The target was a response regulatory domain-containing protein from the Parcubacteria group.

Target sequence: MAEEIKKKIVIVEDDPFLNRVLLSKLKKFDFDIIQIKDGNKVMDIISKEMPDLILLDLMLPQKSGFEILADLKKDVKLKDIPVLILTNLGQDEEKKRGLSLGALEYLVKTDIKLEEIVEKINNYLKI

Starting nanobody, numbered sequentially along the chain: QVQLVESGGGLVQAGGSLRLSCAASGFTVSKYPIAWYRQAPGKEREWVAAIDGSGSSTKYADSVKGRFTISRDNAKNTVYLQMNSLKPEDTAVYYCYVFLPEPYWGQGTQVTVSA

A model of the two together, with the target as the first chain:
Amino acid sequence: MAEEIKKKIVIVEDDPFLNRVLLSKLKKFDFDIIQIKDGNKVMDIISKEMPDLILLDLMLPQKSGFEILADLKKDVKLKDIPVLILTNLGQDEEKKRGLSLGALEYLVKTDIKLEEIVEKINNYLKI
Amino acid sequence: QVQLVESGGGLVQAGGSLRLSCAASGFTVSKYPIAWYRQAPGKEREWVAAIDGSGSSTKYADSVKGRFTISRDNAKNTVYLQMNSLKPEDTAVYYCYVFLPEPYWGQGTQVTVSA
Repeated sequence: MAEEIKKKIVIVEDDPFLNRVLLSKLKKFDFDIIQIKDGNKVMDIISKEMPDLILLDLMLPQKSGFEILADLKKDVKLKDIPVLILTNLGQDEEKKRGLSLGALEYLVKTDIKLEEIVEKINNYLKI
Repeated sequence: QVQLVESGGGLVQAGGSLRLSCAASGFTVSKYPIAWYRQAPGKEREWVAAIDGSGSSTKYADSVKGRFTISRDNAKNTVYLQMNSLKPEDTAVYYCYVFLPEPYWGQGTQVTVSA
């Protein structure tokens, strides 16, 4: 039978508790997970790893997630990687801005459960 | 005509306090995250703190956490950095920053903390 290729997910999040919980939930699905806490390291790591999906917080140390998203979507090699925003920033204008910069979806942490985040990731990765 | 103008820097003794102001024009601060950076002579510019548009989410560098507080006054279109318990290693030029989808920097304000 064909060997199943692990999907690679990059999680850009500096909260160690949320990172631990997301990793625990996603490991059950045999994903290759790379976690980035520092906004300045994102572009270099994404360029090297070429993930299948990016989960991106907008409020990060060192560099805003809005700026990271803009940089990803103007890069010819990276712009097609789906980006799901997961953030506490819940204002309508912040949502519109994230979507207009090219995010596939905008998830507000207080409005969504972890199981729903995992479900959305699986749906976008077609697992 | 996006402008960021920092003020409130100066010379202060270790243990003292300063409040920096970042007055914005050409955009509404309540709609965009604003950050403070600092740069000591001969060092890289380093991120210090950020506040989101609503003011409900703040982030701080580990080196300033518990001592610095970022806040906003939307009526004045201004963001503040309250710096308490200052140390000589806090000596730097402090800049405010916004991304609109282009980066904009203020001119900076000097903070000098003497032993």

All structures and changes in binding were computed, not measured.

Trial 1 made P33E in the binder's CDR1, where proline rested against target M59 and F66. The prediction flagged it as probably tighter than the starting design, and it became the current lead. Glutamate kept M59 and traded F66 for target S64, so its longer reach may have helped.

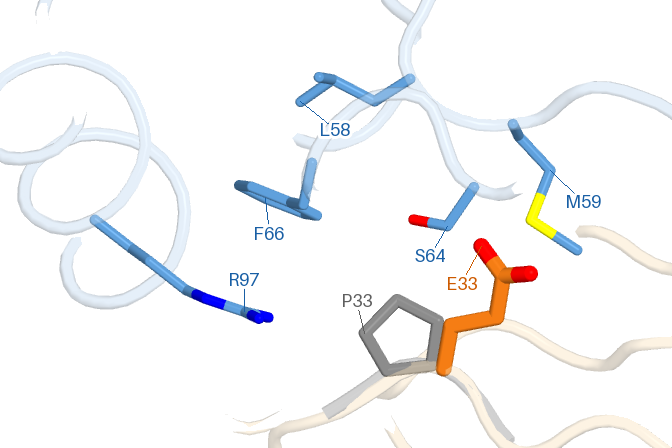
P33E, with the old side chain gray, the new one orange, and target residues including M59, S64 and F66 blue. In every panel, a dashed line is a polar contact in that particular model; some don't hold up in repeat predictions, and the text doesn't count them.

Trial 2 made F99W in CDR3, where phenylalanine touched target F66, E67 and A70 and formed a backbone hydrogen bond to R97. With this variant, binding was expected to decrease, and F99 stayed. The complex could not be modelled reliably, so there were no contacts to explain why.

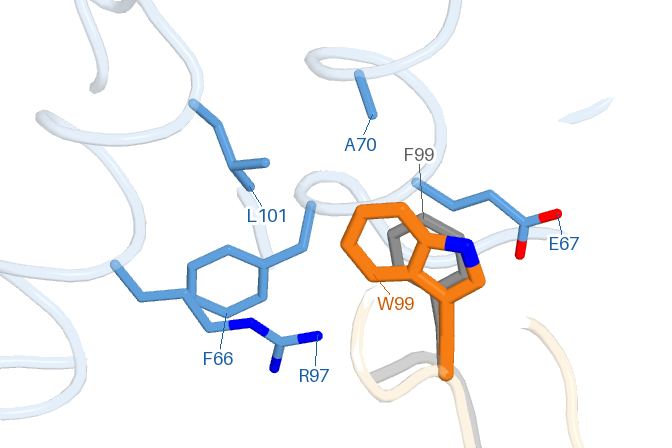
F99W beside target F66, E67, A70 and R97.

Trial 3 made I51A in CDR2, at a residue that only grazed target M59. The substitution probably made no difference to predicted binding and was not kept. Alanine's contact was equally faint, suggesting a peripheral position.

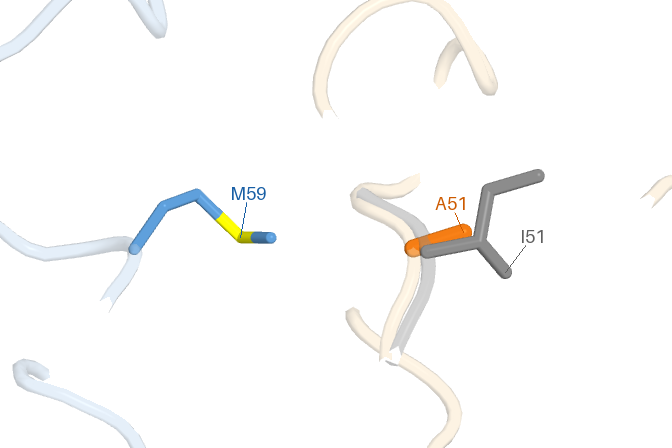
I51A near target M59.

Trial 4 made V29F in CDR1, where valine had no lasting contact with the target. It was flagged as probably tighter in the prediction and joined the current lead. Phenylalanine did not engage the target either, but binder L100 gained a backbone hydrogen bond to target R97, while binder E33 left target S64. The benefit may have come indirectly, through loop shape.

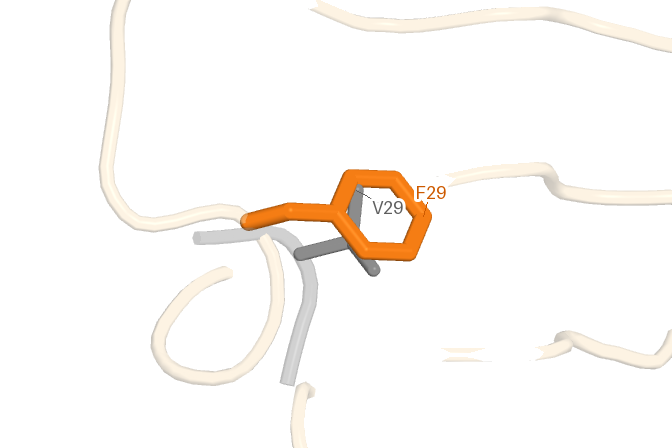
V29F, with no target residue close enough to show.

Trial 5 made F99W on this new background, where F99 touched target E67 and A70 and had its backbone bond to R97. Binding was expected to fall below the current lead's, and the substitution was dropped. Tryptophan retained those contacts and added packing against target F66 and R97, but binder L100 lost its bond to R97. The larger ring may have shifted CDR3.

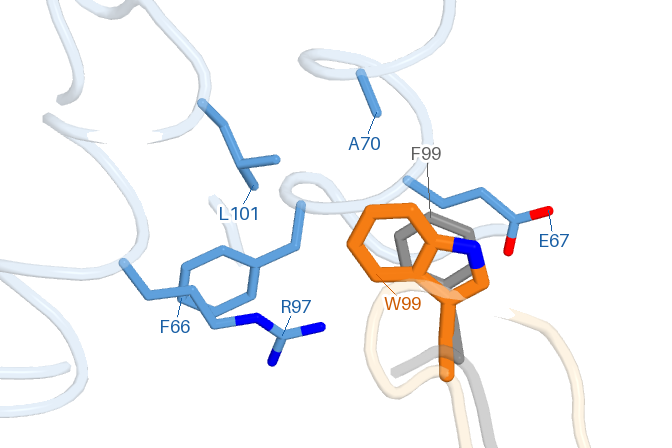
F99W among target F66, E67, A70 and R97.

Trial 6 made D52S in CDR2, where aspartate lay against target M59 and L89, close to the negative charge of E94. The substitution greatly improved predicted binding and was carried forward. Serine kept both packing contacts, so the likely gain was relief from charge repulsion and from the cost of holding a carboxylate against hydrophobic side chains.

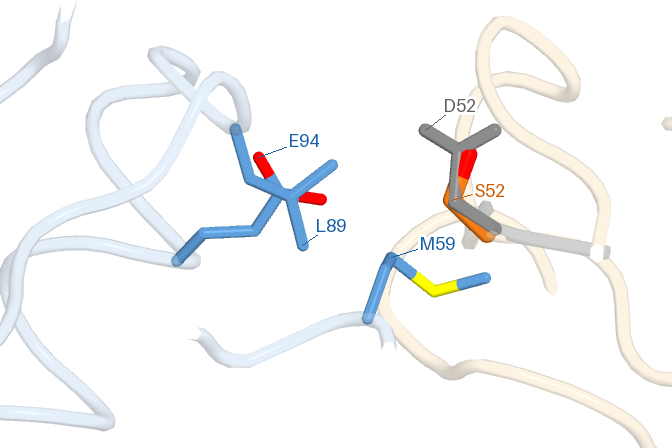
D52S beside target M59, L89 and E94.

Trial 7 made F99W with binder S52 in place. F99 touched target F66, E67 and A70, with a backbone bond to R97. The variant was flagged as far looser than the current lead in the prediction and was discarded. Tryptophan preserved these contacts and also pressed against target R97 and L101. The contacts did not explain the loss, though the bulkier ring may have strained the fit.

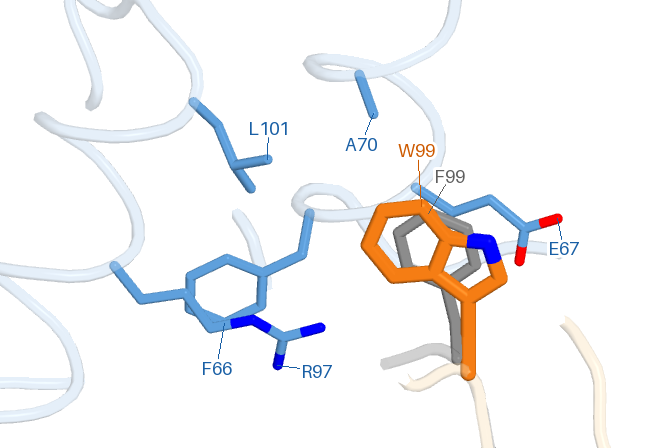
F99W with target F66, E67, A70, R97 and L101.

Trial 8 made E33P+S54I. Binder E33 touched target M59 and hydrogen-bonded to S64, while S54 in CDR2 brushed target Q91. Binding was expected to drop sharply, and neither substitution was kept. Proline touched only target F66, and isoleucine settled against Q91. Losing M59 and S64 was a plausible cause, in line with trial 1, but the two effects could not be separated.

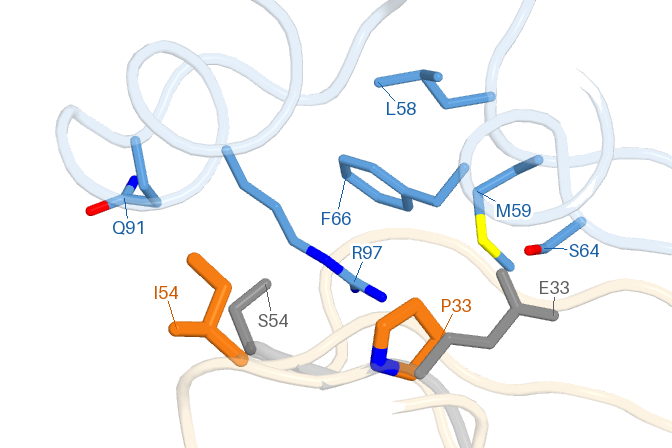
E33P+S54I near target M59, S64, F66 and Q91.

Trial 9 made S30D+E33I in CDR1. Binder S30 skimmed target Q91, and binder E33 met target M59 and hydrogen-bonded to S64. The pair probably improved binding, according to the prediction, and both entered the current lead. Isoleucine nestled among target M59, F66 and L89, a hydrophobic patch suited to its branched side chain. Binder D30 made a backbone hydrogen bond to Q91. Binder K31 gained a hydrogen bond to Q91 and a backbone bond to target R97, while binder F99 lost its own to R97. Either substitution, or both, could have supplied the gain.

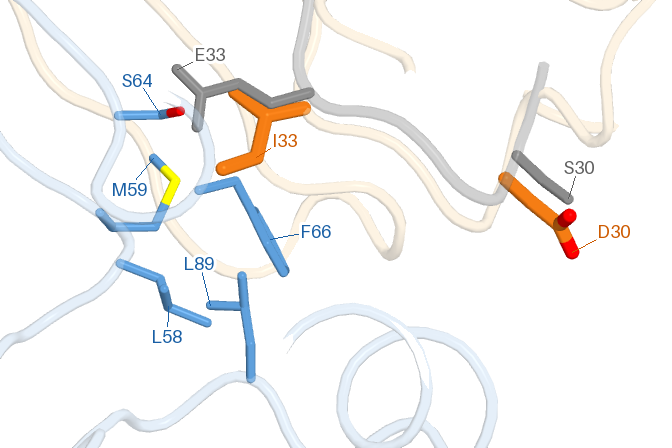
S30D+E33I with target M59, S64, F66 and L89.

Trial 10 made Y97K in CDR3, where tyrosine hydrogen-bonded to target E67. The prediction flagged it as probably looser, so Y97 remained. Lysine formed a salt bridge with E67, which perhaps did not repay the cost of desolvating and ordering a flexible, charged side chain.

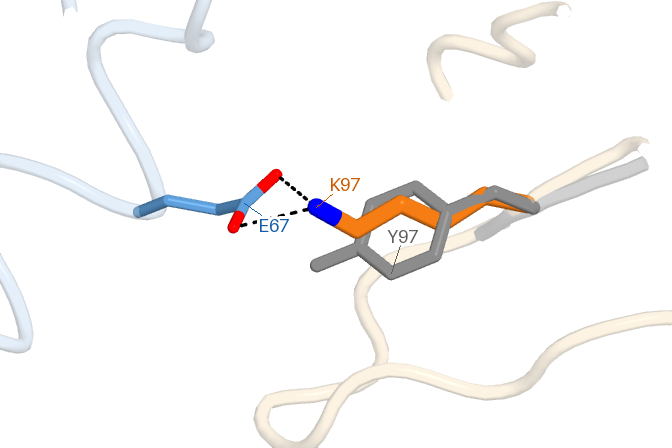
Y97K beside target E67.

Trial 11 made I33G+F99Y. Binder I33 contacted target M59, F66 and L89, and binder F99 contacted target F66, E67 and A70. Binding was expected to decrease greatly, and the pair was rejected. Glycine held no stable contact, tyrosine lost F66 while gaining a backbone bond to target R97, and binder K31 lost its bond to target Q91. Uncovering the hydrophobic patch was a likely cost, although neither substitution was tested alone.

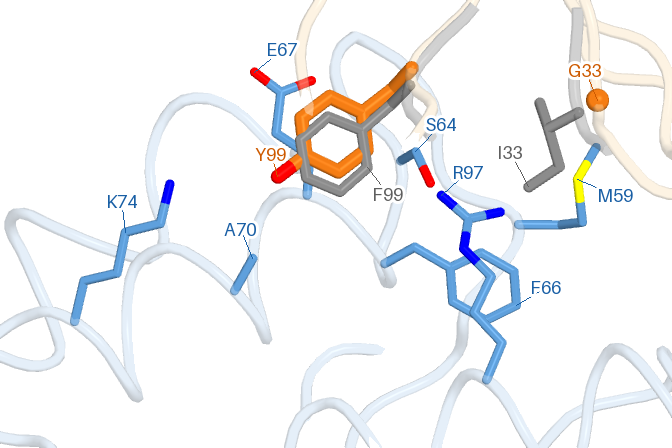
I33G+F99Y near target M59, F66, E67, A70 and R97.

Trial 12 made K31Y in CDR1, where lysine touched target E93, hydrogen-bonded to Q91 and made a backbone bond to R97. The substitution probably left predicted binding unchanged and was not adopted. Tyrosine lay against Q91 and E93 without those bonds, while binder F99 recovered its backbone bond to R97, possibly offsetting the losses.

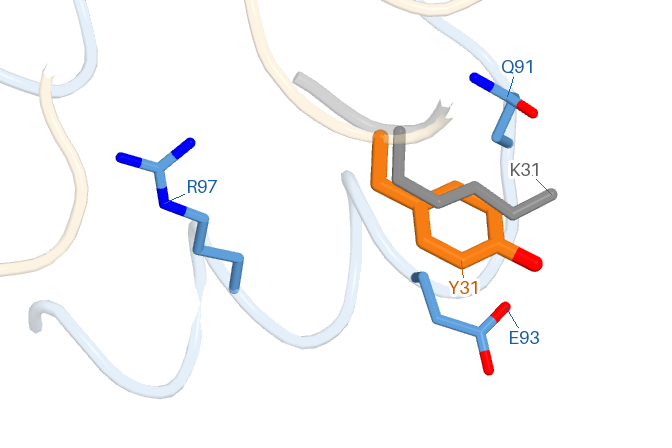
K31Y beside target Q91, E93 and R97.

Trial 13 made T28S in CDR1, where threonine had no persistent target contact. The prediction flagged it as probably indistinguishable from the current lead, which kept T28. Serine just reached target E93, apparently too lightly to matter.

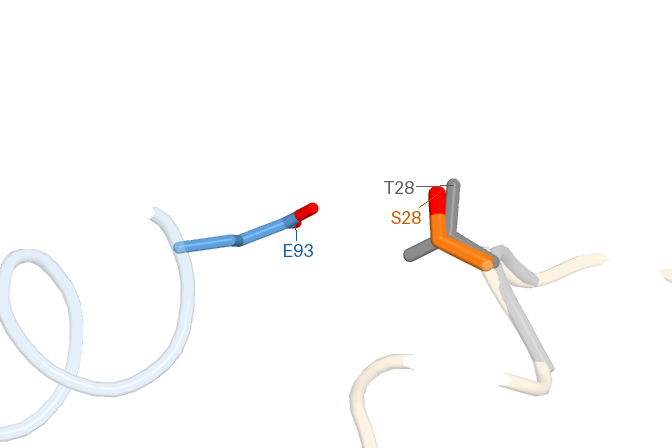
T28S near target E93.

Trial 14 made S57D in CDR2, where serine leaned on target M59. Binding was expected to stay level, and S57 was retained. Aspartate kept the same contact, and its charge seemingly found no partner.

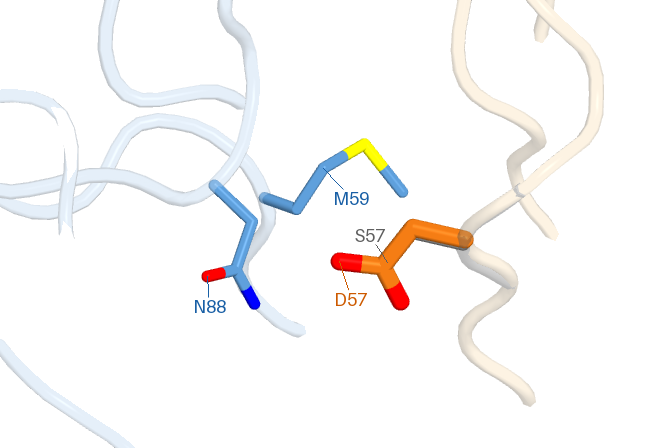
S57D near target M59 and N88.

Trial 15 made F99N, replacing the CDR3 ring that lay across target F66, E67 and A70. The substitution probably impaired predicted binding and was set aside. Asparagine touched and hydrogen-bonded to E67, and binder Y97 also gained packing there. This apparently could not replace the nonpolar contact with F66 and A70.

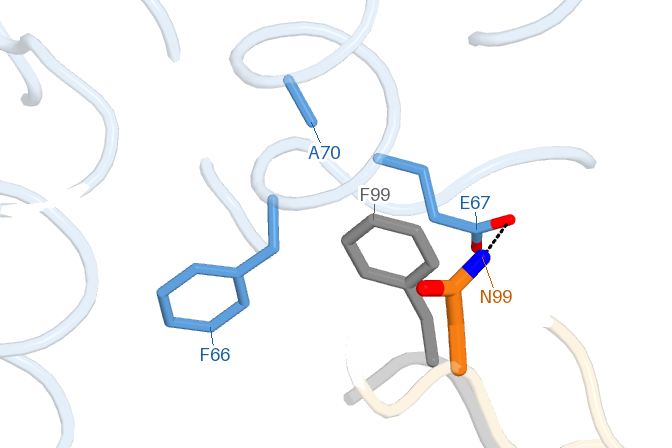
F99N beside target F66, E67 and A70.

Trial 16 made I51L in CDR2, where isoleucine lightly brushed target M59. It was flagged as probably equivalent to the current lead in predicted binding and was not carried forward. Leucine also only grazed M59, suggesting, as alanine had, that this side chain mattered little to the interface.

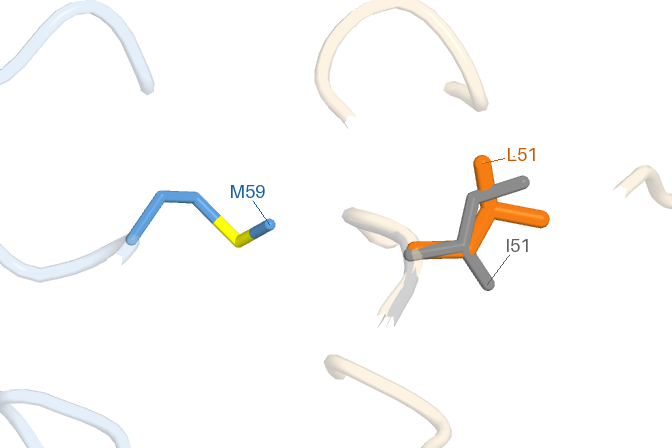
I51L near target M59.

Trial 17 made I33Q, at the CDR1 residue covering target M59, F66 and L89. Binding was expected to weaken, and I33 stayed. Glutamine kept M59 and hydrogen-bonded to target S64 and the L58 backbone, but gave up F66 and L89. Binder D30 and K31 lost their hydrogen bonds to the target, while binder F99 regained its backbone bond to target R97. The new polar contacts seemed a poor exchange for hydrophobic packing and the neighbouring CDR1 bonds.

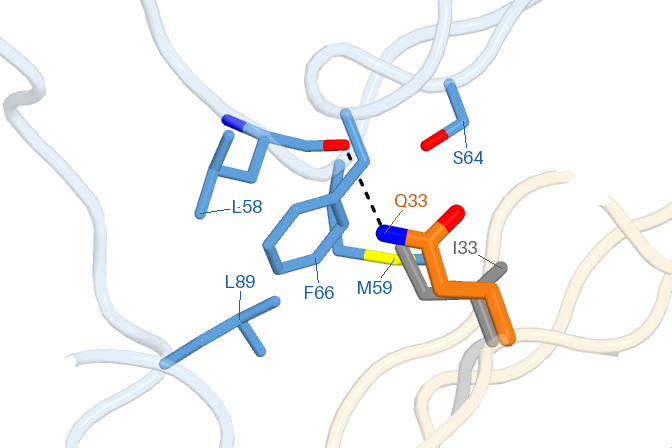
I33Q among target L58, M59, S64, F66 and L89.

Trial 18 made S52Y in CDR2, where serine sat against target M59. The substitution severely impaired predicted binding and was not kept. Tyrosine touched target M59 and L89 and hydrogen-bonded to the L60 backbone, but binder I33 lost L89, and binder D30 and K31 lost their bonds to target Q91. The large ring probably crowded CDR1 out of position.

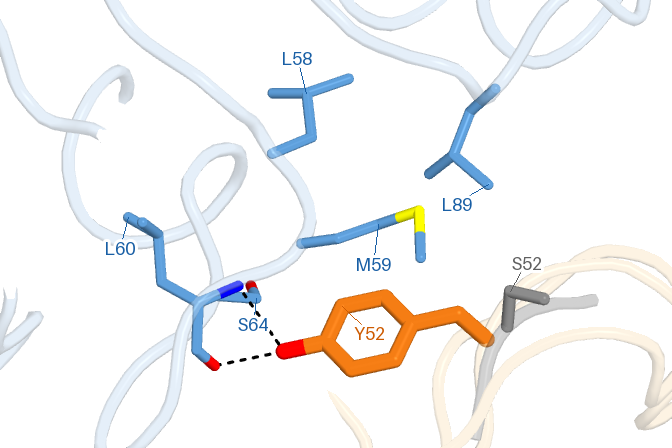
S52Y beside target M59, L60 and L89.

The best design overall came from trial 9. It carried V29F+S30D+P33I+D52S relative to the starting nanobody and was predicted to bind far better, with a confidently modelled interface.

Final sequence: QVQLVESGGGLVQAGGSLRLSCAASGFTFDKYIIAWYRQAPGKEREWVAAISGSGSSTKYADSVKGRFTISRDNAKNTVYLQMNSLKPEDTAVYYCYVFLPEPYWGQGTQVTVSA

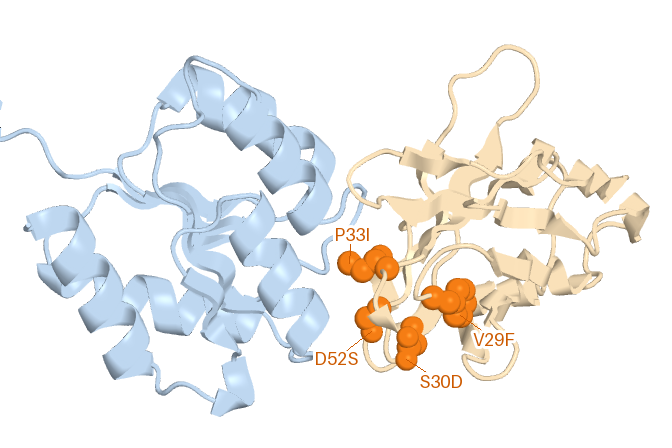
The final complex, with the target pale blue, the binder pale orange, and the side chains of V29F+S30D+P33I+D52S as orange spheres.

The predictions favored a binder that covered the target's hydrophobic M59, F66 and L89. That meant a branched nonpolar residue at binder position 33, a small uncharged one at 52, and phenylalanine at 99 against target F66, E67 and A70. Tyrosine was preferred to lysine at binder position 97, opposite target E67, and phenylalanine at 29 seemed to help indirectly.

Around this core, binder residues 30 to 32 engaged target Q91, E93 and R97. Binder W47 rested on target P61 and Q62, and binder K59 formed a salt bridge with target D14, though neither was varied. Binder positions 28, 31, 51 and 57 tolerated the substitutions tried.

The predictions argued against a negative charge or a large ring at binder position 52, tryptophan or asparagine at 99, and proline, glutamine or probably glycine at 33. Added polar bonds tended not to help predicted binding when they came at the expense of existing hydrophobic packing.